# A nanobody against a TubC N-terminal docking domain-containing protein

The starting design is a 113-residue nanobody that sits with its CDR2 loop against a helical face of the target and its CDR3 loop beside a strand. The target is a TubC N-terminal docking domain-containing protein from unclassified Autographiviridae. All complexes here are computer models, and the binding outcomes drawn from them are predictions, not measurements.

Target sequence: MITQKDLFARVQALGLTIRKTEGGDYRIAYPFPPGGPLPMRHALKIKERIEAMAAYTDDRDDAYGTAIHMSKPAAVAAAHKALLAAG

Starting design: EVQLVESGGGVVQPGGSLRLSCVASRITFSIFSVAWYRQTPGNQRDWLATIYSDGYTYYADSVKGRFTVSRDNAKNTVYLQMNSLRPEDTALYYCRDKRGRYWGQGTLVTVSS

Structure prediction before any mutation:
């Protein structure tokens, strides 16, 4: 079984964020888009969309497999489209 | 979020098979990603398998080769086919939307002679 340290490193290397929630789940999500400061309303809308695409699991192997799936080109393209659809 | 309901549990003998169902409690258009878990009293839930909206699947080592996840998108249903069941597979089984944080009531599988 992958260690938590190795899991976090691998998920971050895939370009995703990961944290352990207080409920015991790992949360895997797309990062906030790069760029300068945004108006608060736009930033909140982007955060809502990131949360809508976030995945939760309490298993490290499932978390890593989830991150691999979320990092596939088709999944990344769909996520970018969803984040840009704020317009 | 999609609310999922598990069904199909029951009592079977060792070596037997069961198929569990995971269905949306309300009709949804979207295809969803689902993970199956099980839990025995006093223990953490164990992840078993995941199927993504695009049909990609993967399995915990403990069930690989014995359990198969599939989906029927027309019915908004995900299935867990469990073969070669063993007494240690006795548990409460849950399906969970990968985007949600809530758990349902589960469906009980008992494997006993």
């Amino acid at each position: 079984m992958i260690t938590q340290k190795d899991l976090f490193a691998r998920v971050q290397a895939l370009g995703l964020t990961i944290r352990k929630t207080e409920g015991g789940d790992y949360r895997i999500a797309y990062p906030f888009p790069p760029g300068g400061p945004l108006p608060m309303r736009h930033a909140l809308k982007i955060k809502e969309r990131i949360e809508a695409m976030a995945a939760y699991t309490d298993d490290r192997d499932d978390a890593y497999g989830t991150a691999i799936h979320m990092s596939k080109p088709a999944a990344v393209a769909a996520a970018h489209k969803a984040l840009l659809a704020a317009g | 979020e999609v609310q999922l309901v598990e069904s199909g549990g029951g009592v079977v003998q060792p070596g037997g098979s069961l198929r569990l169902s995971c269905v949306a409690s309300r009709i949804t258009f979207s295809i969803f990603s689902v993970a199956w878990y099980r839990q025995t009293p006093g223990n953490q839930r164990d992840w078993l398998a995941t199927i993504y909206s695009d049909g990609y699947t993967y399995y915990a080592d403990s069930v690989k080769g014995r359990f198969t996840v599939s989906r029927d998108n027309a019915k908004n249903t995900v299935y867990l086919q469990m073969n070669s069941l063993r007494p240690e597979d006795t548990a409460l089984y849950y399906c969970r939307d990968k985007r949600g944080r809530y758990w349902g009531q589960g469906t009980l599988v008992t494997v006993s002679s």

Residues are numbered sequentially along each chain, not by an antibody scheme. In the binder's CDR2, T50, Y52, D54, Y56 and Y58 cover the target's helical residues D62, G65, T66 and H69. In CDR3, R96 forms a salt bridge with target D25, while K98 reaches target Y56, D62 and T66. From the framework, Y37 hydrogen-bonds to target T57, and W47 rests on target D59 and D62. Each step mutates the running best, initially this design.

## Step 1: T50Q

Is T50Q a gain or a loss for predicted binding? Seemingly a large loss. Binder T50, in CDR2, hydrogen-bonds to target D62. Glutamine can also donate hydrogen bonds, but its longer side chain may not fit where a short hydroxyl already reaches. The variant has no reliably modelled position, so this remains an inference. T50 stays.

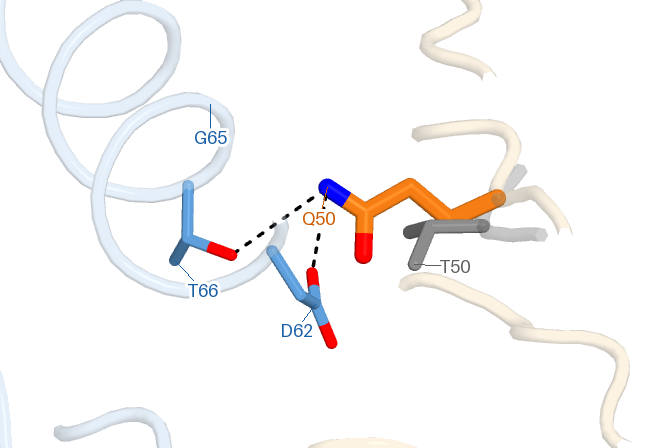
T50Q near target D62, G65 and T66, with the old side chain in gray, the new one in orange and target residues in blue. In every panel, a dashed line is a polar contact in that particular model; a bond that most other predictions lack is treated as absent in the text.

## Step 2: K98F

What's the verdict on K98F? Unfavourable, with weaker predicted binding. Binder K98, in CDR3, pairs its backbone with that of target Y56, forms a salt bridge with D62 and hydrogen-bonds to T66. A phenylalanine ring offers neither charge nor a hydrogen-bond donor, a plausible reason for the loss, though where this variant sits is uncertain. The mutation is dropped.

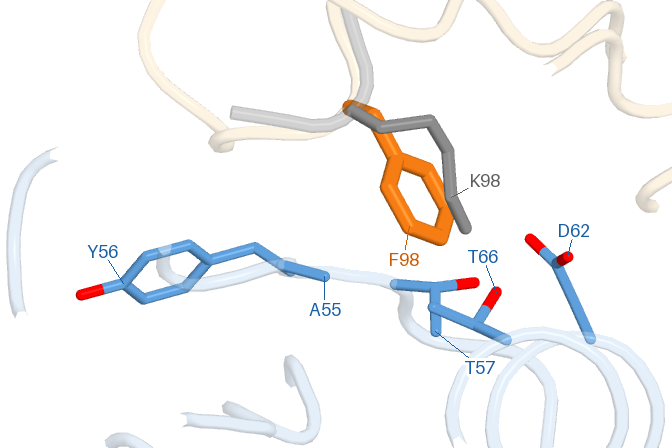
K98F beside target A55, Y56, T57, D62 and T66.

## Step 3: A35E

What is the expected affinity change for A35E? A large decrease. Binder A35, in CDR1, only grazes target D62. The variant cannot be placed with confidence, but glutamate would bring extra bulk and a negative charge next to that aspartate, and either could be costly. Alanine is kept.

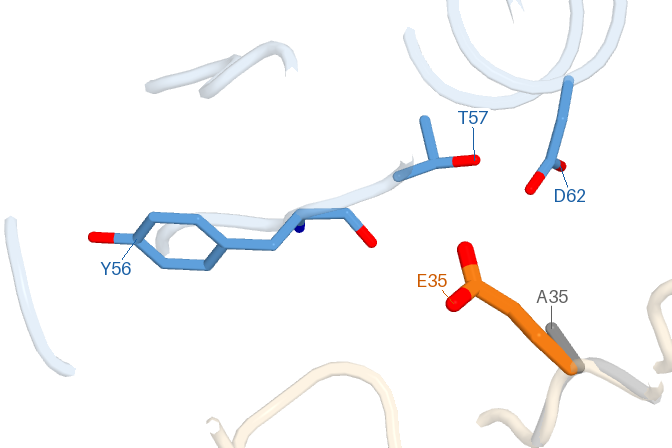
A35E laid onto the earlier design's pose, with target Y56, T57 and D62.

## Step 4: Y56R

Does the Y56R variant lose affinity for the target? No, predicted affinity is about the same. The binder's Y56, in CDR2, lies against target H69, whereas arginine lies against target K72. This brings two positive charges close together, yet the exchange appears tolerable here. With nothing gained, the running best stands.

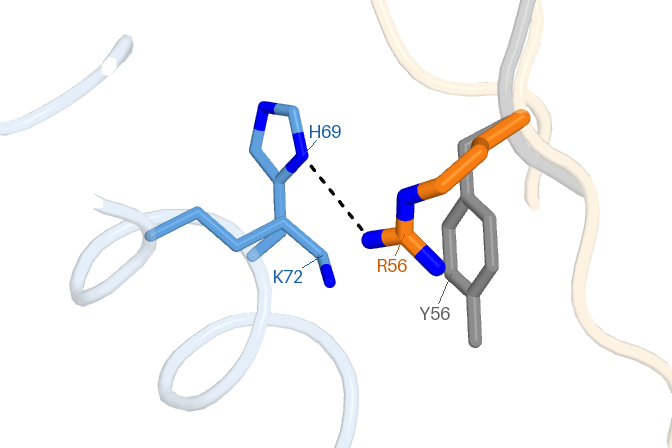
Binder mutation Y56R with target H69 and K72.

## Step 5: T50V

Gain, loss or no change from T50V? A predicted loss. Valine is nearly the same shape as threonine but lacks the hydroxyl that bonds to target D62. No dependable arrangement emerges for the variant, but a loss at matched size suggests that the hydrogen bond itself matters. Threonine remains.

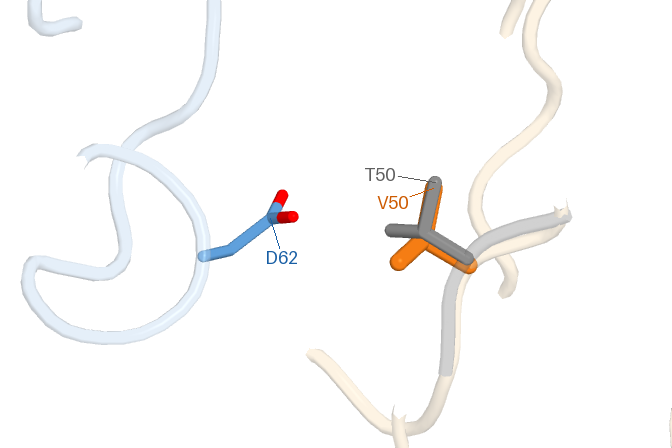
T50V next to target D62.

## Step 6: D54Y

Would you call D54Y a gain or a loss for binding? A loss, by the prediction. Binder D54, in CDR2, touches target H69 and hydrogen-bonds to it. A compact carboxylate is a good partner for histidine, and a bulky tyrosine probably cannot reproduce that geometry, although its own contacts are unresolved. D54 is retained.

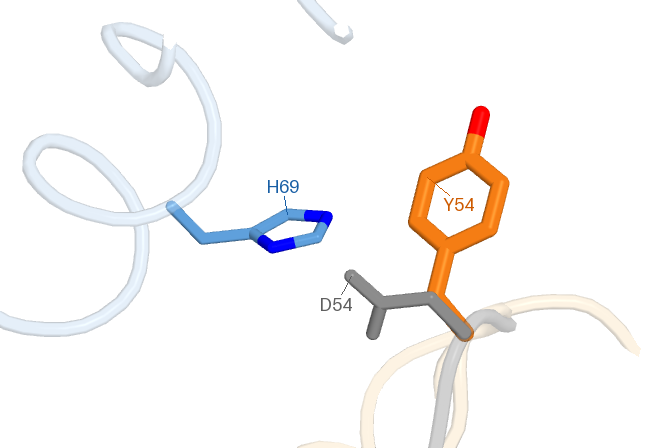
D54Y next to target H69.

## Step 7: T50Y

What's the verdict on T50Y? Unfavourable, with much weaker predicted binding. Tyrosine has a hydroxyl, but carries it far beyond the point from which threonine reaches target D62. The modelled placement is again unreliable. Glutamine and tyrosine both fare worse than valine, which suggests that crowding this position costs more than removing its hydrogen bond. The running best is unchanged.

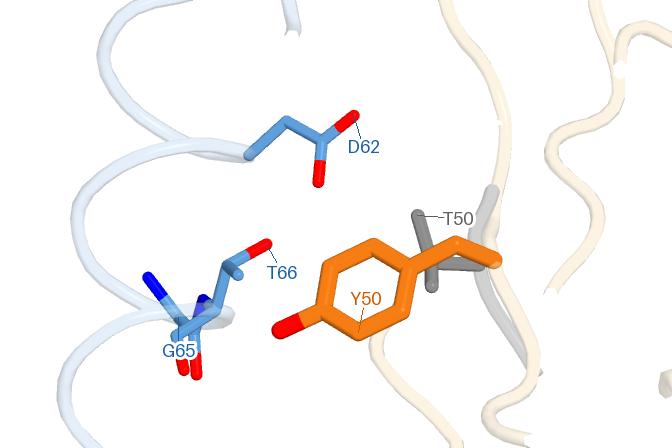
T50Y with target D62, G65 and T66.

## Step 8: A35Y/Y56T

What is the expected affinity change for A35Y/Y56T? A large decrease. One mutation puts a big ring where binder A35 just brushes target D62, and the other removes the binder ring that rests on target H69. Crowding, lost packing or both could be responsible, and there is no trustworthy model of the complex to tell them apart. Neither mutation is kept.

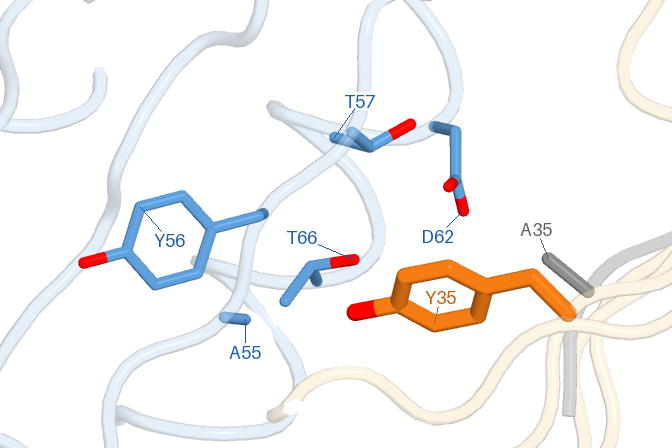
A35Y with target A55, Y56, T57, D62 and T66.

## Step 9: Y52W

Does the Y52W variant lose affinity for the target? No, it is predicted to gain a great deal. Binder Y52, in CDR2, lies across target T66 and H69 and hydrogen-bonds to both the side chain and backbone of T66. Tryptophan keeps the packing but gives up those bonds, and binder W47 also loses a hydrogen bond to target D62. The broader ring presumably covers the helix well enough to outweigh all this. Y52W is carried forward as the running best.

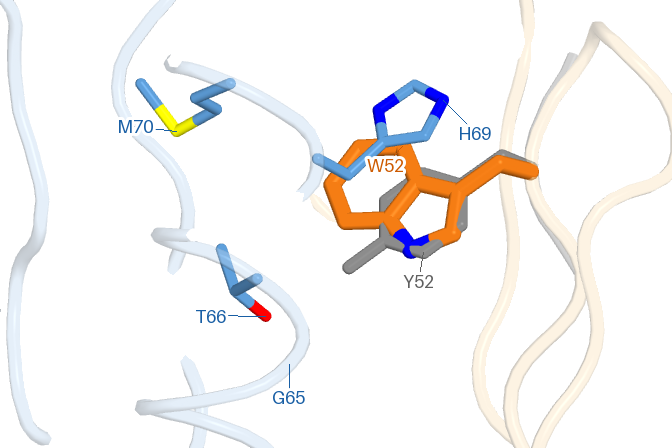
Y52W with target G65, T66, H69 and M70.

## Step 10: I31L/K98Q

Gain, loss or no change from I31L/K98Q? A predicted loss. Binder position 31, in CDR1, makes no lasting target contact with either side chain. Q98 keeps the backbone bond to target Y56, touches A55 and hydrogen-bonds to D62 and T66, but the salt bridge is gone. Elsewhere, binder Y37 gains a hydrogen bond to target D58, and binder W52 reaches target M70. The missing charge is a possible cause, though this pair alone cannot establish it. The variant is set aside.

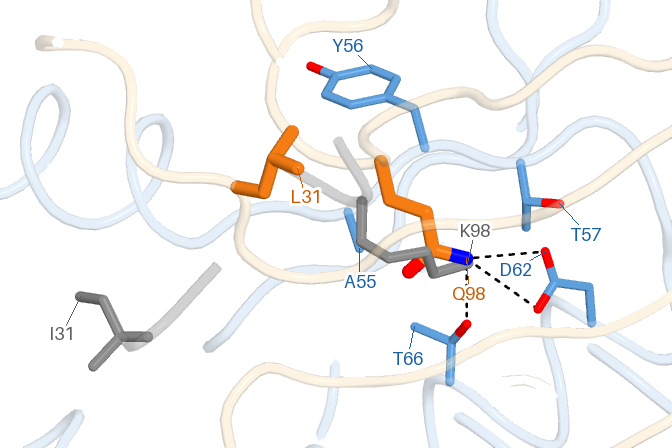
I31L/K98Q with target A55, Y56, T57, D62 and T66.

## Step 11: W52Y/K98R

Is W52Y/K98R a gain or a loss for modelled binding? Seemingly a large loss. Binder Y52 recovers its hydrogen bonds to target T66, and R98 preserves the salt bridge to target D62 and the bonds to Y56 and T66. However, binder Y58 loses hydrogen bonds that it makes to target D62 and T66 in the running best. Undoing Y52W could account for the drop by itself, so little can be concluded about arginine. The running best keeps W52 and K98.

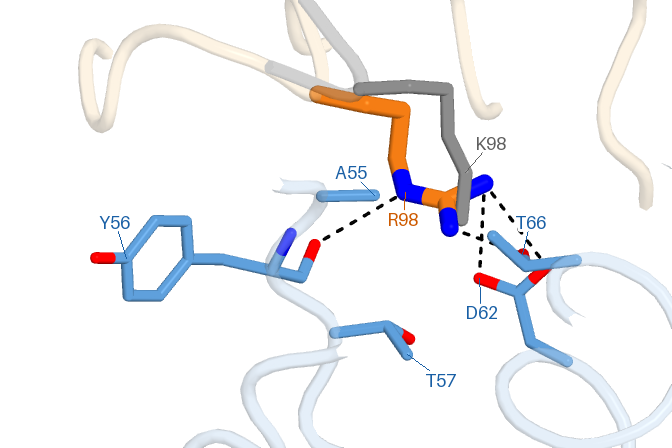
K98R with target A55, Y56, T57, D62 and T66.

## Step 12: K98Q

What's the verdict on K98Q alone? Unfavourable, with far weaker predicted binding. Glutamine holds the backbone bond to target Y56, but trades the D62 salt bridge for a hydrogen bond and lets go of T66. Binder Y58 also loses its bond to the backbone of target D62. New contacts from binder Y37 to target D58 and from binder W52 to target M70 apparently do not compensate, and the variant is dropped. The milder loss in step 10 suggests that I31L cushions this mutation indirectly.

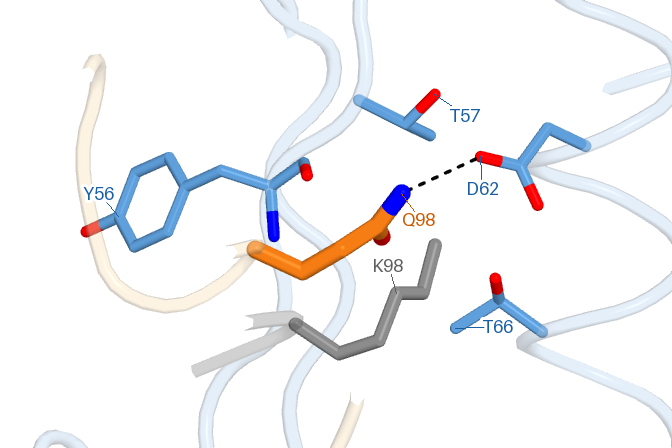
K98Q with target Y56, T57, D62 and T66.

## Step 13: Y56R

What is the expected affinity change for Y56R, now that W52 is present? A decrease. As in step 4, arginine leaves target H69 for the like-charged K72. This time binder D54 also loses its hydrogen bond to target H69, and binder Y58 loses its bonds to target D62. Those knock-on effects may explain why a once neutral mutation now carries a cost. The binder keeps Y56.

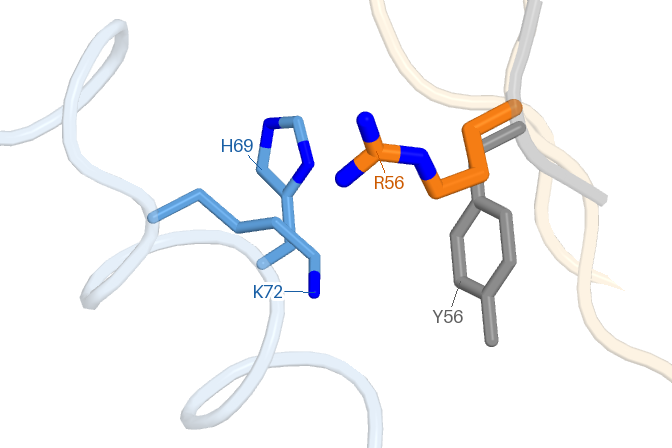
Binder mutation Y56R beside target H69 and K72.

## Step 14: Y58S

Does the Y58S variant lose affinity for the target? Yes, predicted affinity falls. Binder Y58, in CDR2, rests on target D62 and G65 and hydrogen-bonds to the D62 side chain and the backbones of D62 and T66. Serine is so short that it only skims D62. Binder W47 regains its bond to that aspartate, but this seems too little to replace the tyrosine, which stays.

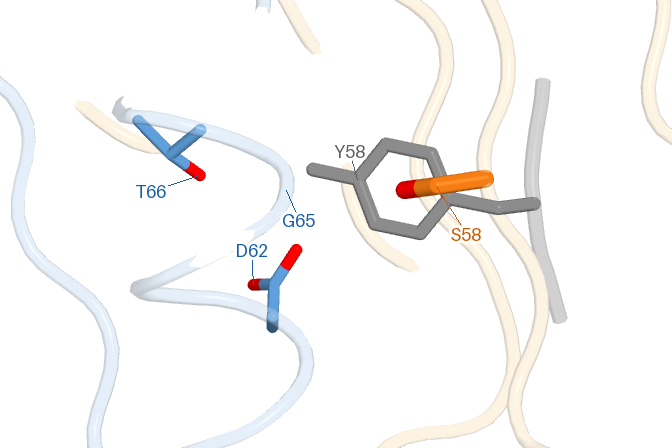
Y58S with target D62, G65 and T66.

## Step 15: Y58L/R96K

Gain, loss or no change from Y58L/R96K? A computed loss. Binder L58 still covers target G65 but has no hydroxyl for hydrogen bonding. In CDR3, K96 bonds to the backbone of target Y56 in place of arginine's salt bridge with target D25, so keeping a charge need not keep its partner. Either mutation could be responsible, and neither is carried forward.

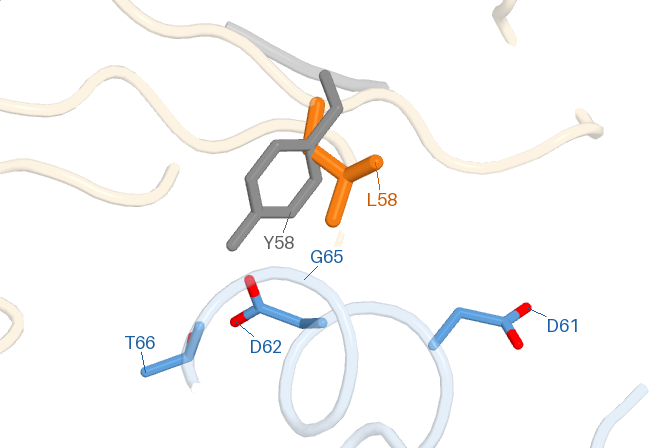
Y58L with target D61, D62, G65 and T66.

## Step 16: S33L/K98Q

Would you call S33L/K98Q a gain or a loss for predicted binding? Seemingly a gain. Binder S33, in CDR1, has no persistent target contact, while leucine just reaches target A55. Q98 lies against target Y56, keeps the backbone bond to it and hydrogen-bonds to D62. Among other binder residues, Y37 switches its bond from target T57 to D58, W47 bonds to target D62 again, W52 reaches target M70, and Y58 loses its bond to the backbone of target D62.

Since K98Q alone is strongly unfavourable, S33L makes the difference in this setting. Its faint target contact does not explain so much, though leucine might help seat the neighbouring loops. Both mutations join the running best.

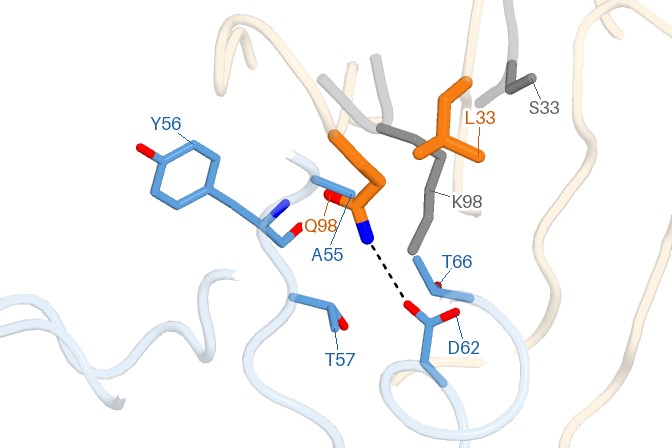
S33L/K98Q with target A55, Y56, T57, D62 and T66.

## The design with S33L/Y52W/K98Q

The overall best carries S33L/Y52W/K98Q. It is predicted to bind far better than the starting design, and its interface is modelled with confidence.

Final design: EVQLVESGGGVVQPGGSLRLSCVASRITFSIFLVAWYRQTPGNQRDWLATIWSDGYTYYADSVKGRFTVSRDNAKNTVYLQMNSLRPEDTALYYCRDQRGRYWGQGTLVTVSS

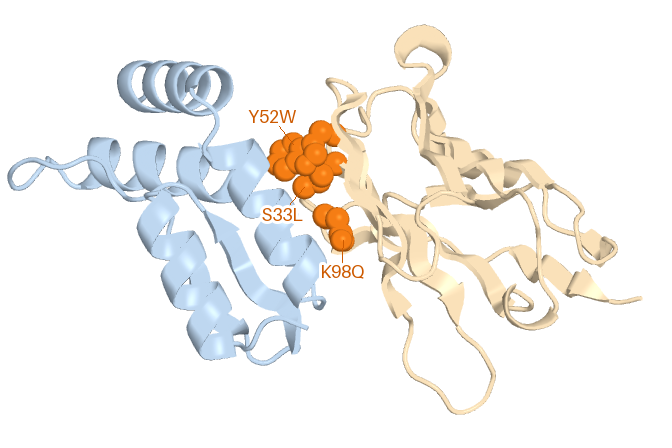
The whole final complex, with the target in pale blue, the binder in pale orange and the side chains of S33L/Y52W/K98Q as orange spheres.

## What this target wants from a binder

Along the target helix, the predictions favour aromatic cover. Tryptophan at binder position 52, over target T66, H69 and M70, gives the largest predicted gain. Tyrosines suit binder position 56, against target H69 and K72, and position 58, over target G65. Short polar side chains complete this face: binder D54 bonds to target H69, and binder T50 joins W47, Y58 and Q98 in bonding to target D62.

Along the strands, the favoured design keeps the salt bridge from binder R96 to target D25 and the backbone pairing of position 98 with target Y56. Lysine serves well at 98, and glutamine comes out ahead only alongside L33. Binder Y37, R99 and R101 add contacts with target D58, M53 and Y56 respectively, though their importance is untested.

The predictions argue against longer or nonpolar side chains at binder position 50, glutamate and perhaps any bulk at 35, tyrosine at 54, serine at 58, phenylalanine at 98, and arginine at 56 once W52 is present. They also favour judging mutations in context, since the same one can help or hurt depending on what accompanies it.